Engineer: The target is a type II toxin-antitoxin system VapC family toxin from Leptospira: MIKTIIDTGPIVAFFDESDNYCLQVRSFLKNFKGRLFTSLAVVTEVSYLLSDNKRIQKAFIEWINNNAISILNQDNEHFTSILYFMDKYSDRPMDFADASLMTLSDVYEINNIFTLDSDFRFYKSKKGKSLKIINENMIKD

The starting nanobody, numbered sequentially along its chain, is: QVQLVESGGGLVQAGGSLRLSCAASGSILGAIFVGWYRQAPGKQRELVAAIIGGGITEYADSVKGRFTLSRDNAKNTVYLQMNSLKPEDTAVYYCNVSLFGDYWGQGTQVTVSS

Predicted complex (target, then binder):
Amino acid sequence: MIKTIIDTGPIVAFFDESDNYCLQVRSFLKNFKGRLFTSLAVVTEVSYLLSDNKRIQKAFIEWINNNAISILNQDNEHFTSILYFMDKYSDRPMDFADASLMTLSDVYEINNIFTLDSDFRFYKSKKGKSLKIINENMIKD
Amino acid sequence: QVQLVESGGGLVQAGGSLRLSCAASGSILGAIFVGWYRQAPGKQRELVAAIIGGGITEYADSVKGRFTLSRDNAKNTVYLQMNSLKPEDTAVYYCNVSLFGDYWGQGTQVTVSS
């Protein structure tokens, strides 16, 4: 079973019919056979971005409540790693949510990502390895 | 790994109603997609109704206002209530669930006579 971290972009696209990637993301996830993982930082960010439509925001929260995505725990000890990533990629810059995902990838040994952000092509783990973007064909420069 | 069994199809006169049921072998909570497709002879399979994510419901334009999709999570069952049936609704109806894979039922025939 493929374990995959999911980023904010695909989740927003899945729920927001006006998003240019909505149909592609829904089709991809319909056929996805693995398990999805994310951070509470991403959940918070998605909830904020969907706040203009309470019906969609509620549907997203129910989806989380039904365990469609597993939320990986993040502890105080992880913040050294979050700072490492934010500092290393300060020229982008890498935001907190992205740094949290890179950290959780290292902690939980999850090497696949579902993202619409081309910057993940450049991000390296602490061991110097890139995450595998499982939806690479959706991302254009 | 999820088995889906449809029931409730049959022959009905135009204007009548049928209720399709799809029983899942296990929990369908957390499903990405839960819904019904149909395929008439000589036509491509088409989406009829779906629950997407945690509760976004979509219907094909041809069935809006006549069909209602629902589910009972305690019974692991998905329902399609079909009212005001038309001969054009004649098809094999397939239950579909996307939950760690894409799963399909065997189909149930619905025939609407004029």
């Amino acid at each position: 079973m493929i374990k995959t971290i999911i980023d904010t972009g695909p989740i927003v696209a899945f729920f927001d019919e006006s998003d240019n990637y909505c149909l592609q993301v829904r089709s991809f996830l319909k056929n996805f056979k693995g398990r999805l993982f994310t951070s509470l930082a991403v959940v918070t960010e998605v909830s904020y971005l969907l706040s203009d439509n309470k019906r969609i925001q509620k549907a997203f929260i129910e989806w989380i409540n039904n365990n469609a995505i597993s939320i990986l725990n993040q502890d105080n000890e992880h913040f050294t790693s979050i700072l490492y990533f934010m500092d290393k990629y300060s020229d982008r810059p890498m935001d907190f949510a992205d740094a949290s995902l890179m950290t959780l990838s290292d902690v939980y040994e999850i090497n696949n990502i579902f993202t619409l952000d081309s910057d993940f092509r450049f991000y390296k783990s602490k061991k110097g390895k890139s995450l595998k973007i499982i939806n690479e064909n959706m991302i254009k420069d | 790994q999820v088995q889906l069994v449809e029931s409730g199809g049959g022959l009905v006169q135009a204007g009548g109603s049928l209720r399709l049921s799809c029983a899942a072998s296990g929990s369908i909570l957390g499903a990405i997609f839960v819904g019904w497709y149909r395929q008439a002879p000589g036509k491509q399979r088409e989406l009829v109704a779906a629950i997407i994510g945690g509760g976004i419901t979509e219907y094909a334009d041809s069935v809006k206002g006549r069909f209602t999709l629902s589910r009972d999570n305690a019974k692991n069952t998905v329902y399609l209530q079909m009212n005001s049936l038309k001969p054009e609704d004649t098809a094999v109806y397939y239950c579909n669930v996307s939950l760690f894979g894409d799963y399909w039922g065997q189909g149930t025939q619905v025939t609407v006579s004029s």

Analyst: All structures here are computer models, and their binding effects are predicted rather than measured.

Engineer: The binder's Leu29, in CDR1, rests against the target's Asn66. What does L29I do?

Analyst: Affinity is expected to stay about the same. Isoleucine keeps that contact, so the position seems indifferent to where the side chain branches. Leucine stays.

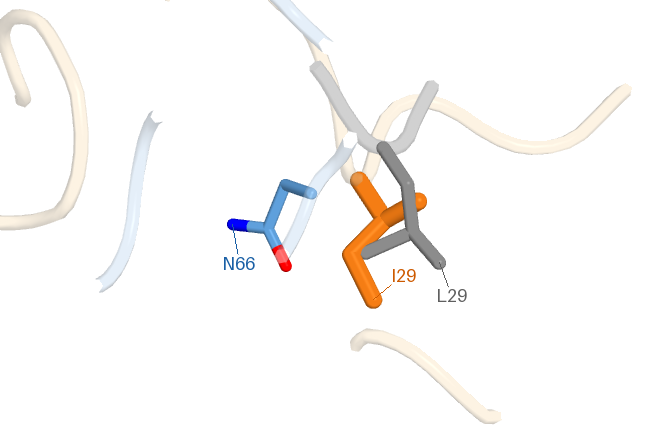
L29I beside the target's Asn66, with the old side chain gray, the new one orange and target residues blue. The close-ups each come from a single predicted structure, whose polar contacts are dashed; the description keeps to bonds found in a majority of the models.

Engineer: Ser98 in CDR3 lies against the target's Lys30 and hydrogen-bonds to its backbone. What about S98R?

Analyst: It is expected to reduce affinity sharply, and no reliable binding pose emerges. Arginine is probably too long for this spot, and it brings positive charge near a lysine.

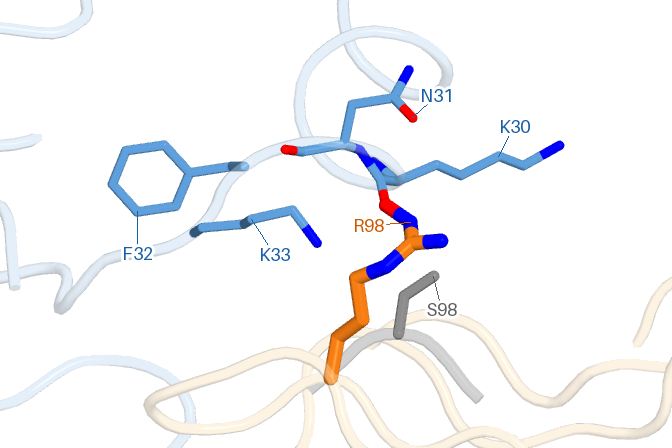
S98R with the target's Lys30, Asn31, Phe32 and Lys33.

Engineer: S98G+F100R changes that serine along with CDR3's Phe100, which leans on the target's Arg35. How does it fare?

Analyst: This mutant is expected to reduce affinity. Gly98 loses the hydrogen bond and only grazes Lys30, while Arg100 still meets Arg35, now setting like charges together. Either could hurt, and a new hydrogen bond from framework Tyr37 to Lys30 apparently cannot compensate.

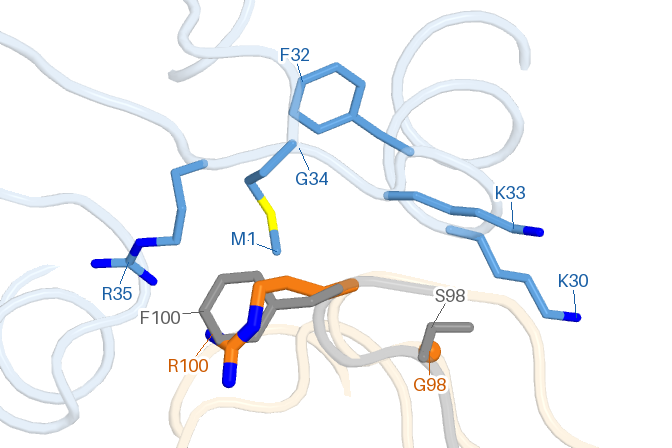
S98G+F100R with target residues including Lys30 and Arg35.

Engineer: Gly53 in CDR2 just brushes the target's Phe14, Phe15 and Trp63. What happens with G53R?

Analyst: A large reduction in affinity is expected. The complex has no dependable pose, perhaps because these aromatic residues leave little room for a long, charged side chain.

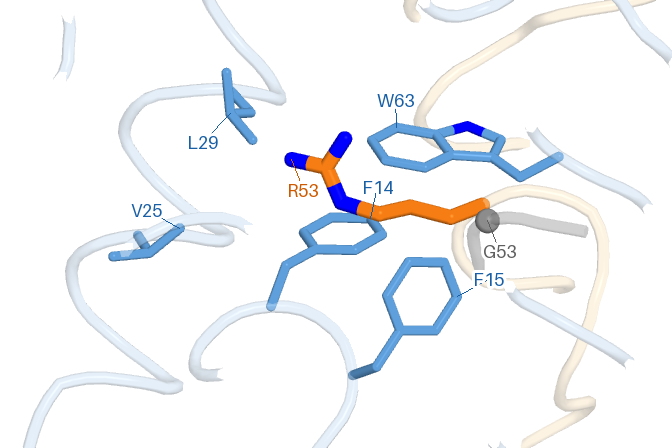
G53R laid onto the earlier design's pose, near the target's Phe14, Phe15 and Trp63.

Engineer: Next door, the binder's Ile52 contacts the target's Phe14 and Arg26. And I52W?

Analyst: It is expected to enhance affinity, and it becomes the working design. Tryptophan keeps both contacts and adds the target's Lys30. Its broad ring plausibly suits both an aromatic neighbor and the long stems of basic side chains. Meanwhile, the binder's Glu58 loses its salt bridge to Arg26, but also its unfavorable proximity to the target's Glu17.

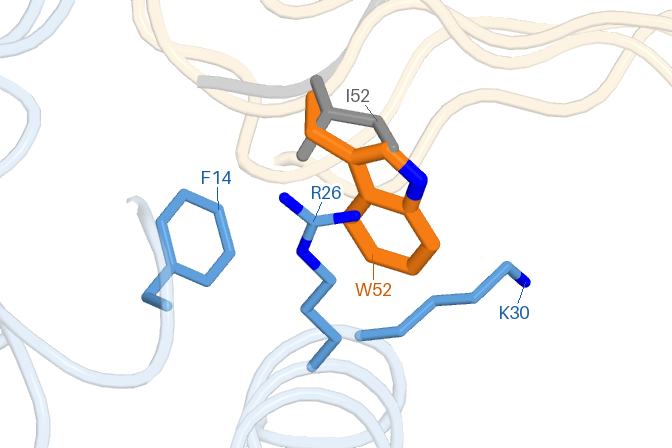
I52W with the target's Phe14, Arg26 and Lys30.

Engineer: With that tryptophan against Phe14, Arg26 and Lys30, what does W52E do?

Analyst: Glutamate is expected to reduce affinity greatly, leaving no credible pose. Despite the two positive neighbors, hydrophobic coverage seems to matter more here than complementary charge. Trp52 stays.

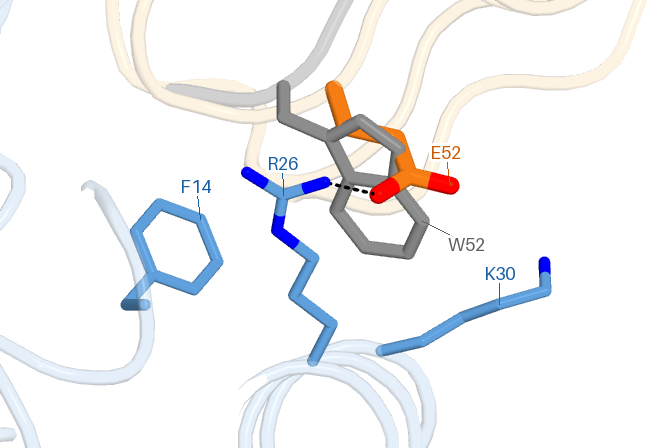
W52E with the target's Phe14, Arg26 and Lys30.

Engineer: Back at the binder's Ser98, bonded to the backbone of the target's Lys30, how does S98N compare?

Analyst: Reduced affinity is expected. Asparagine retains both the hydrogen bond and the packing, so the contacts don't explain the loss. Serine remains the best fit tried.

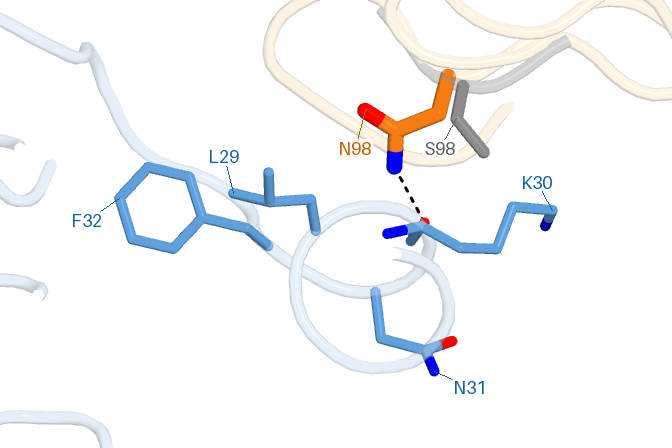
S98N with the target's Leu29, Lys30, Asn31 and Phe32.

Engineer: Ala31 in CDR1 makes a backbone hydrogen bond to the target's Trp63. What comes of A31Y?

Analyst: No real change in affinity is expected, so alanine stays. The bond persists and the ring finds no target partner, suggesting that this position works through its main chain.

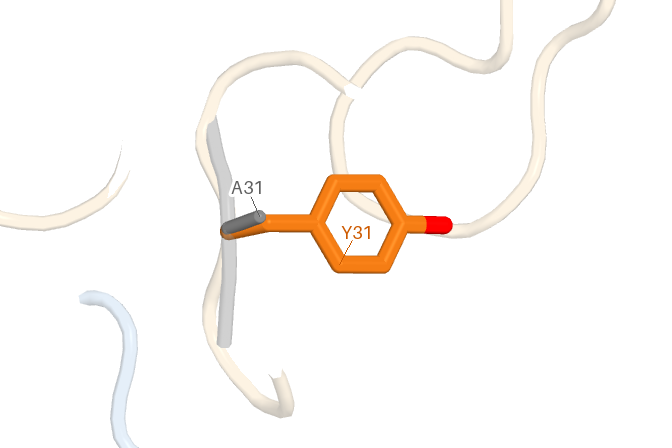
A31Y, with no target residue close enough to be drawn.

Engineer: CDR2's Gly54 skims the target's Phe15, Ala59, Glu62 and Trp63, and CDR3's Asn96 hydrogen-bonds to its Lys30. What about G54R+N96I?

Analyst: Together they are expected to reduce affinity severely, and the pose becomes uncertain. Isoleucine cannot make asparagine's side-chain hydrogen bond, and arginine may fit poorly against the helix, but their effects can't be separated.

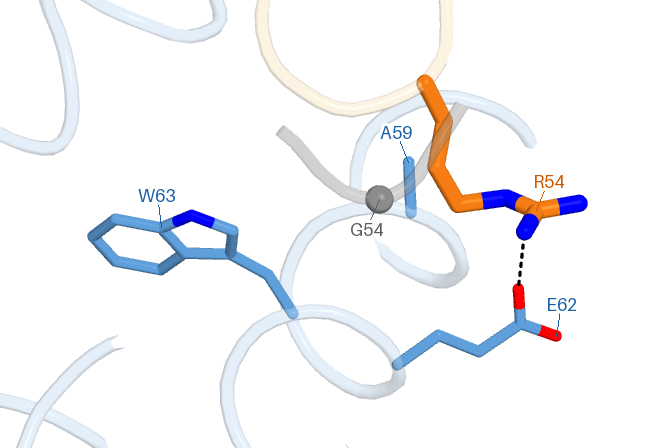
G54R, from G54R+N96I, with the target's Ala59, Glu62 and Trp63.

Engineer: The binder's Phe100 still rests on the target's Arg35. What does F100E bring?

Analyst: Affinity is expected to be essentially unchanged. Glutamate forms a salt bridge with Arg35, which may simply repay the lost ring contact. The working design keeps phenylalanine.

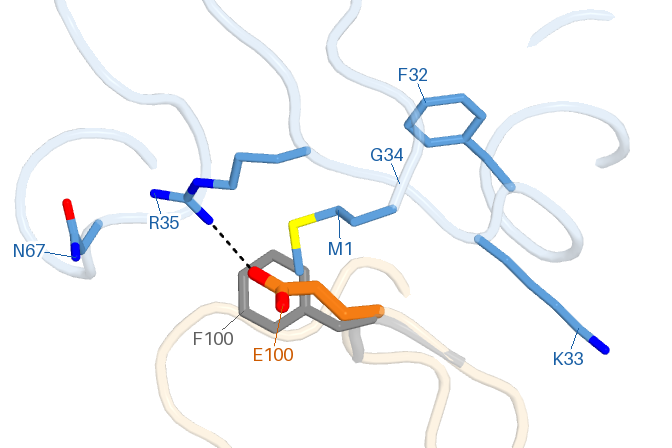
F100E with Arg35 and neighboring target residues.

Engineer: Ile32 in CDR1 nestles against the target's Phe14, Leu29 and Trp63. How does I32L fare?

Analyst: That replacement is expected to reduce affinity. Leucine touches the same three residues, so the contacts offer no explanation. This hydrophobic patch may prefer a side chain that branches nearer the backbone.

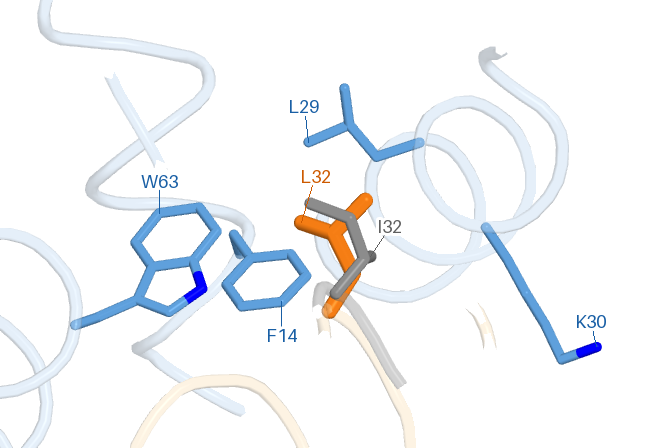
I32L with the target's Phe14, Leu29, Lys30 and Trp63.

Engineer: Glu58 in CDR2 now has only glancing contact with the target's Arg26. And E58V?

Analyst: It is expected to leave affinity much as it is, and glutamate stays. Valine hardly reaches Arg26 or the target's Glu17, so the position looks peripheral in this design.

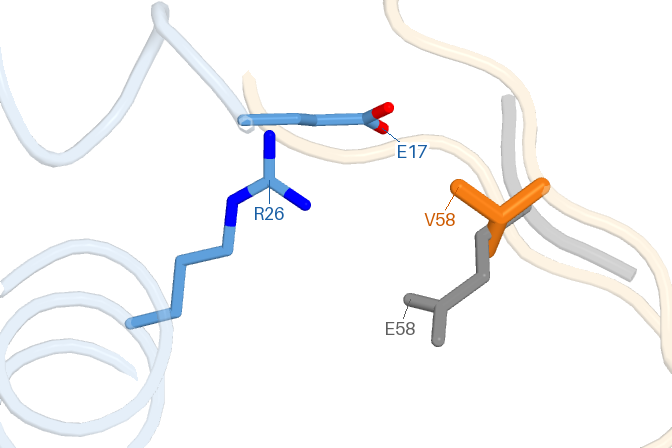
E58V with the target's Glu17 and Arg26.

Engineer: I32T+G54Y replaces the binder's isoleucine on Phe14, Leu29 and Trp63, and its glycine skimming Phe15, Ala59, Glu62 and Trp63. What is the result?

Analyst: The pair is expected to enhance affinity, and both replacements enter the working design. Thr32, branched like isoleucine, keeps the target's Phe14 and Leu29 but lets go of Trp63. Tyr54 settles against Ala59, Glu62 and Trp63, and the binder's Gly30 gains a backbone hydrogen bond to Trp63. The ring may cover helix surface that glycine left bare, though neither replacement can be credited alone.

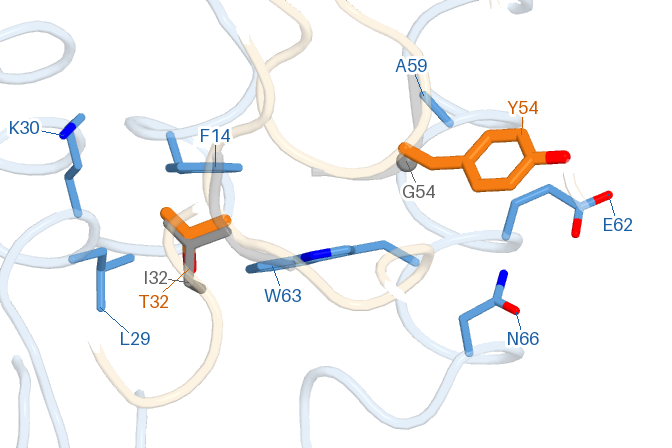
I32T+G54Y with target residues including Phe14, Leu29, Ala59, Glu62 and Trp63.

Engineer: Given that backbone bond from CDR1's Gly30 to the target's Trp63, what does G30Y do?

Analyst: A steep reduction in affinity is expected. No trustworthy pose is found. The loop probably needs glycine's small size or backbone freedom to approach this closely.

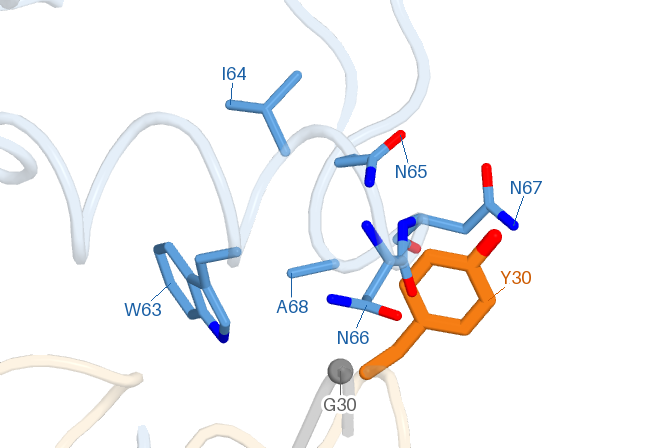
G30Y laid onto the earlier design's pose, beside target residues Trp63 through Ala68.

Engineer: Gly55 in CDR2 lightly touches the target's Arg55 and Ala59. What about G55A?

Analyst: Alanine is expected to enhance affinity and joins the working design. Its contacts with both residues remain faint and don't account for the gain. The methyl group might steady the loop.

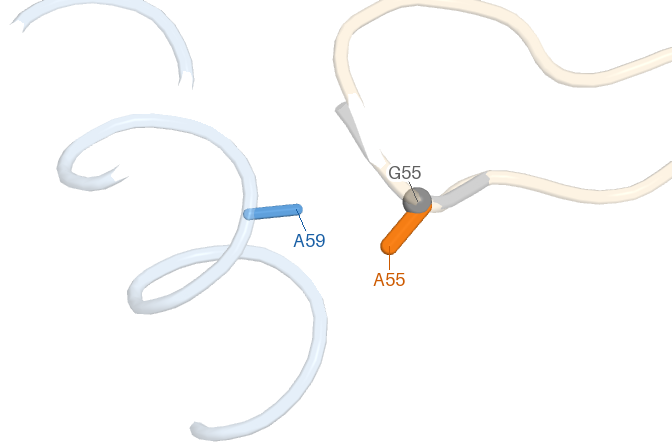
G55A with the target's Ala59.

Engineer: Phe33 in CDR1 lies against the target's Lys30. How does F33G turn out?

Analyst: It is expected to reduce affinity substantially. Glycine holds no stable contact with the target, although the binder's Ser98 gains another hydrogen bond to Lys30. The ring probably matters for covering the lysine's hydrocarbon stem, so it stays.

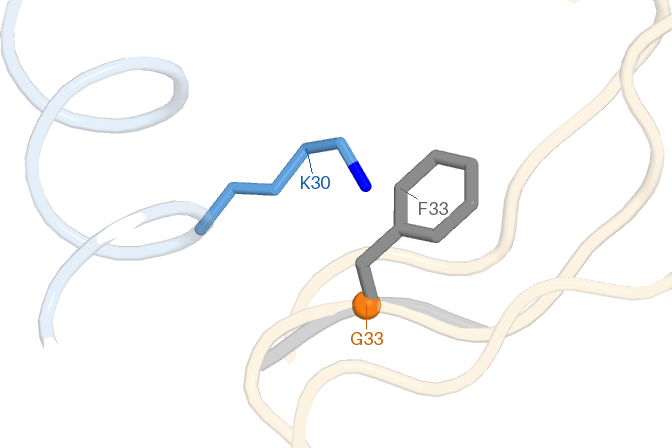
F33G with the target's Lys30.

Engineer: Which design is best overall?

Analyst: The one carrying I32T+I52W+G54Y+G55A. It is expected to enhance affinity greatly over the start, and its interface is modelled with confidence: QVQLVESGGGLVQAGGSLRLSCAASGSILGATFVGWYRQAPGKQRELVAAIWGYAITEYADSVKGRFTLSRDNAKNTVYLQMNSLKPEDTAVYYCNVSLFGDYWGQGTQVTVSS

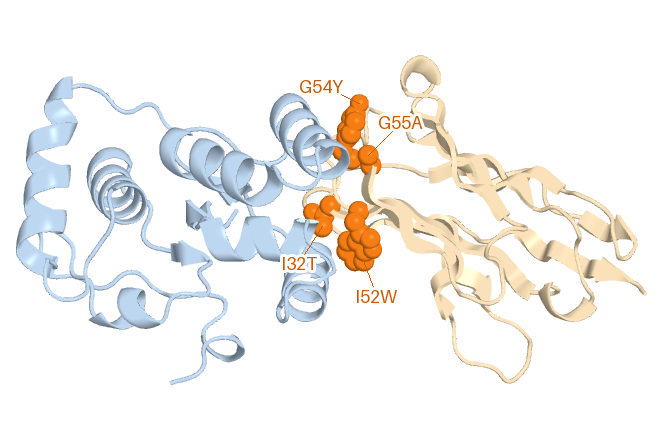
The final complex, with the target pale blue, the binder pale orange and side chains that differ from the start as orange spheres.

Engineer: What does this target want from a binder?

Analyst: The predictions favor surrounding the target's Lys30 with rings, from the binder's Phe33 and Trp52, and with small hydrogen-bonding partners, Asn96 and Ser98. Trp52 also covers the target's Phe14 and Arg26. They favor the binder's Thr32 and Tyr54 as a pair, the first on the target's Phe14 and Leu29, the second on its Ala59, Glu62 and Trp63. The binder's Gly30 and Ala31 hold Trp63 through their backbones, alanine beats glycine at binder position 55, and the binder's Ile56 rests on the target's Phe15 and Ile56.

Binder positions 29, 31, 58 and 100 tolerate the replacements tried singly. The predictions argue against bulk at 30, arginine at 53, glutamate at 52, leucine at 32, removing the ring at 33 and enlarging Ser98. Here, fitted packing and preserved hydrogen bonds look more valuable than added charge.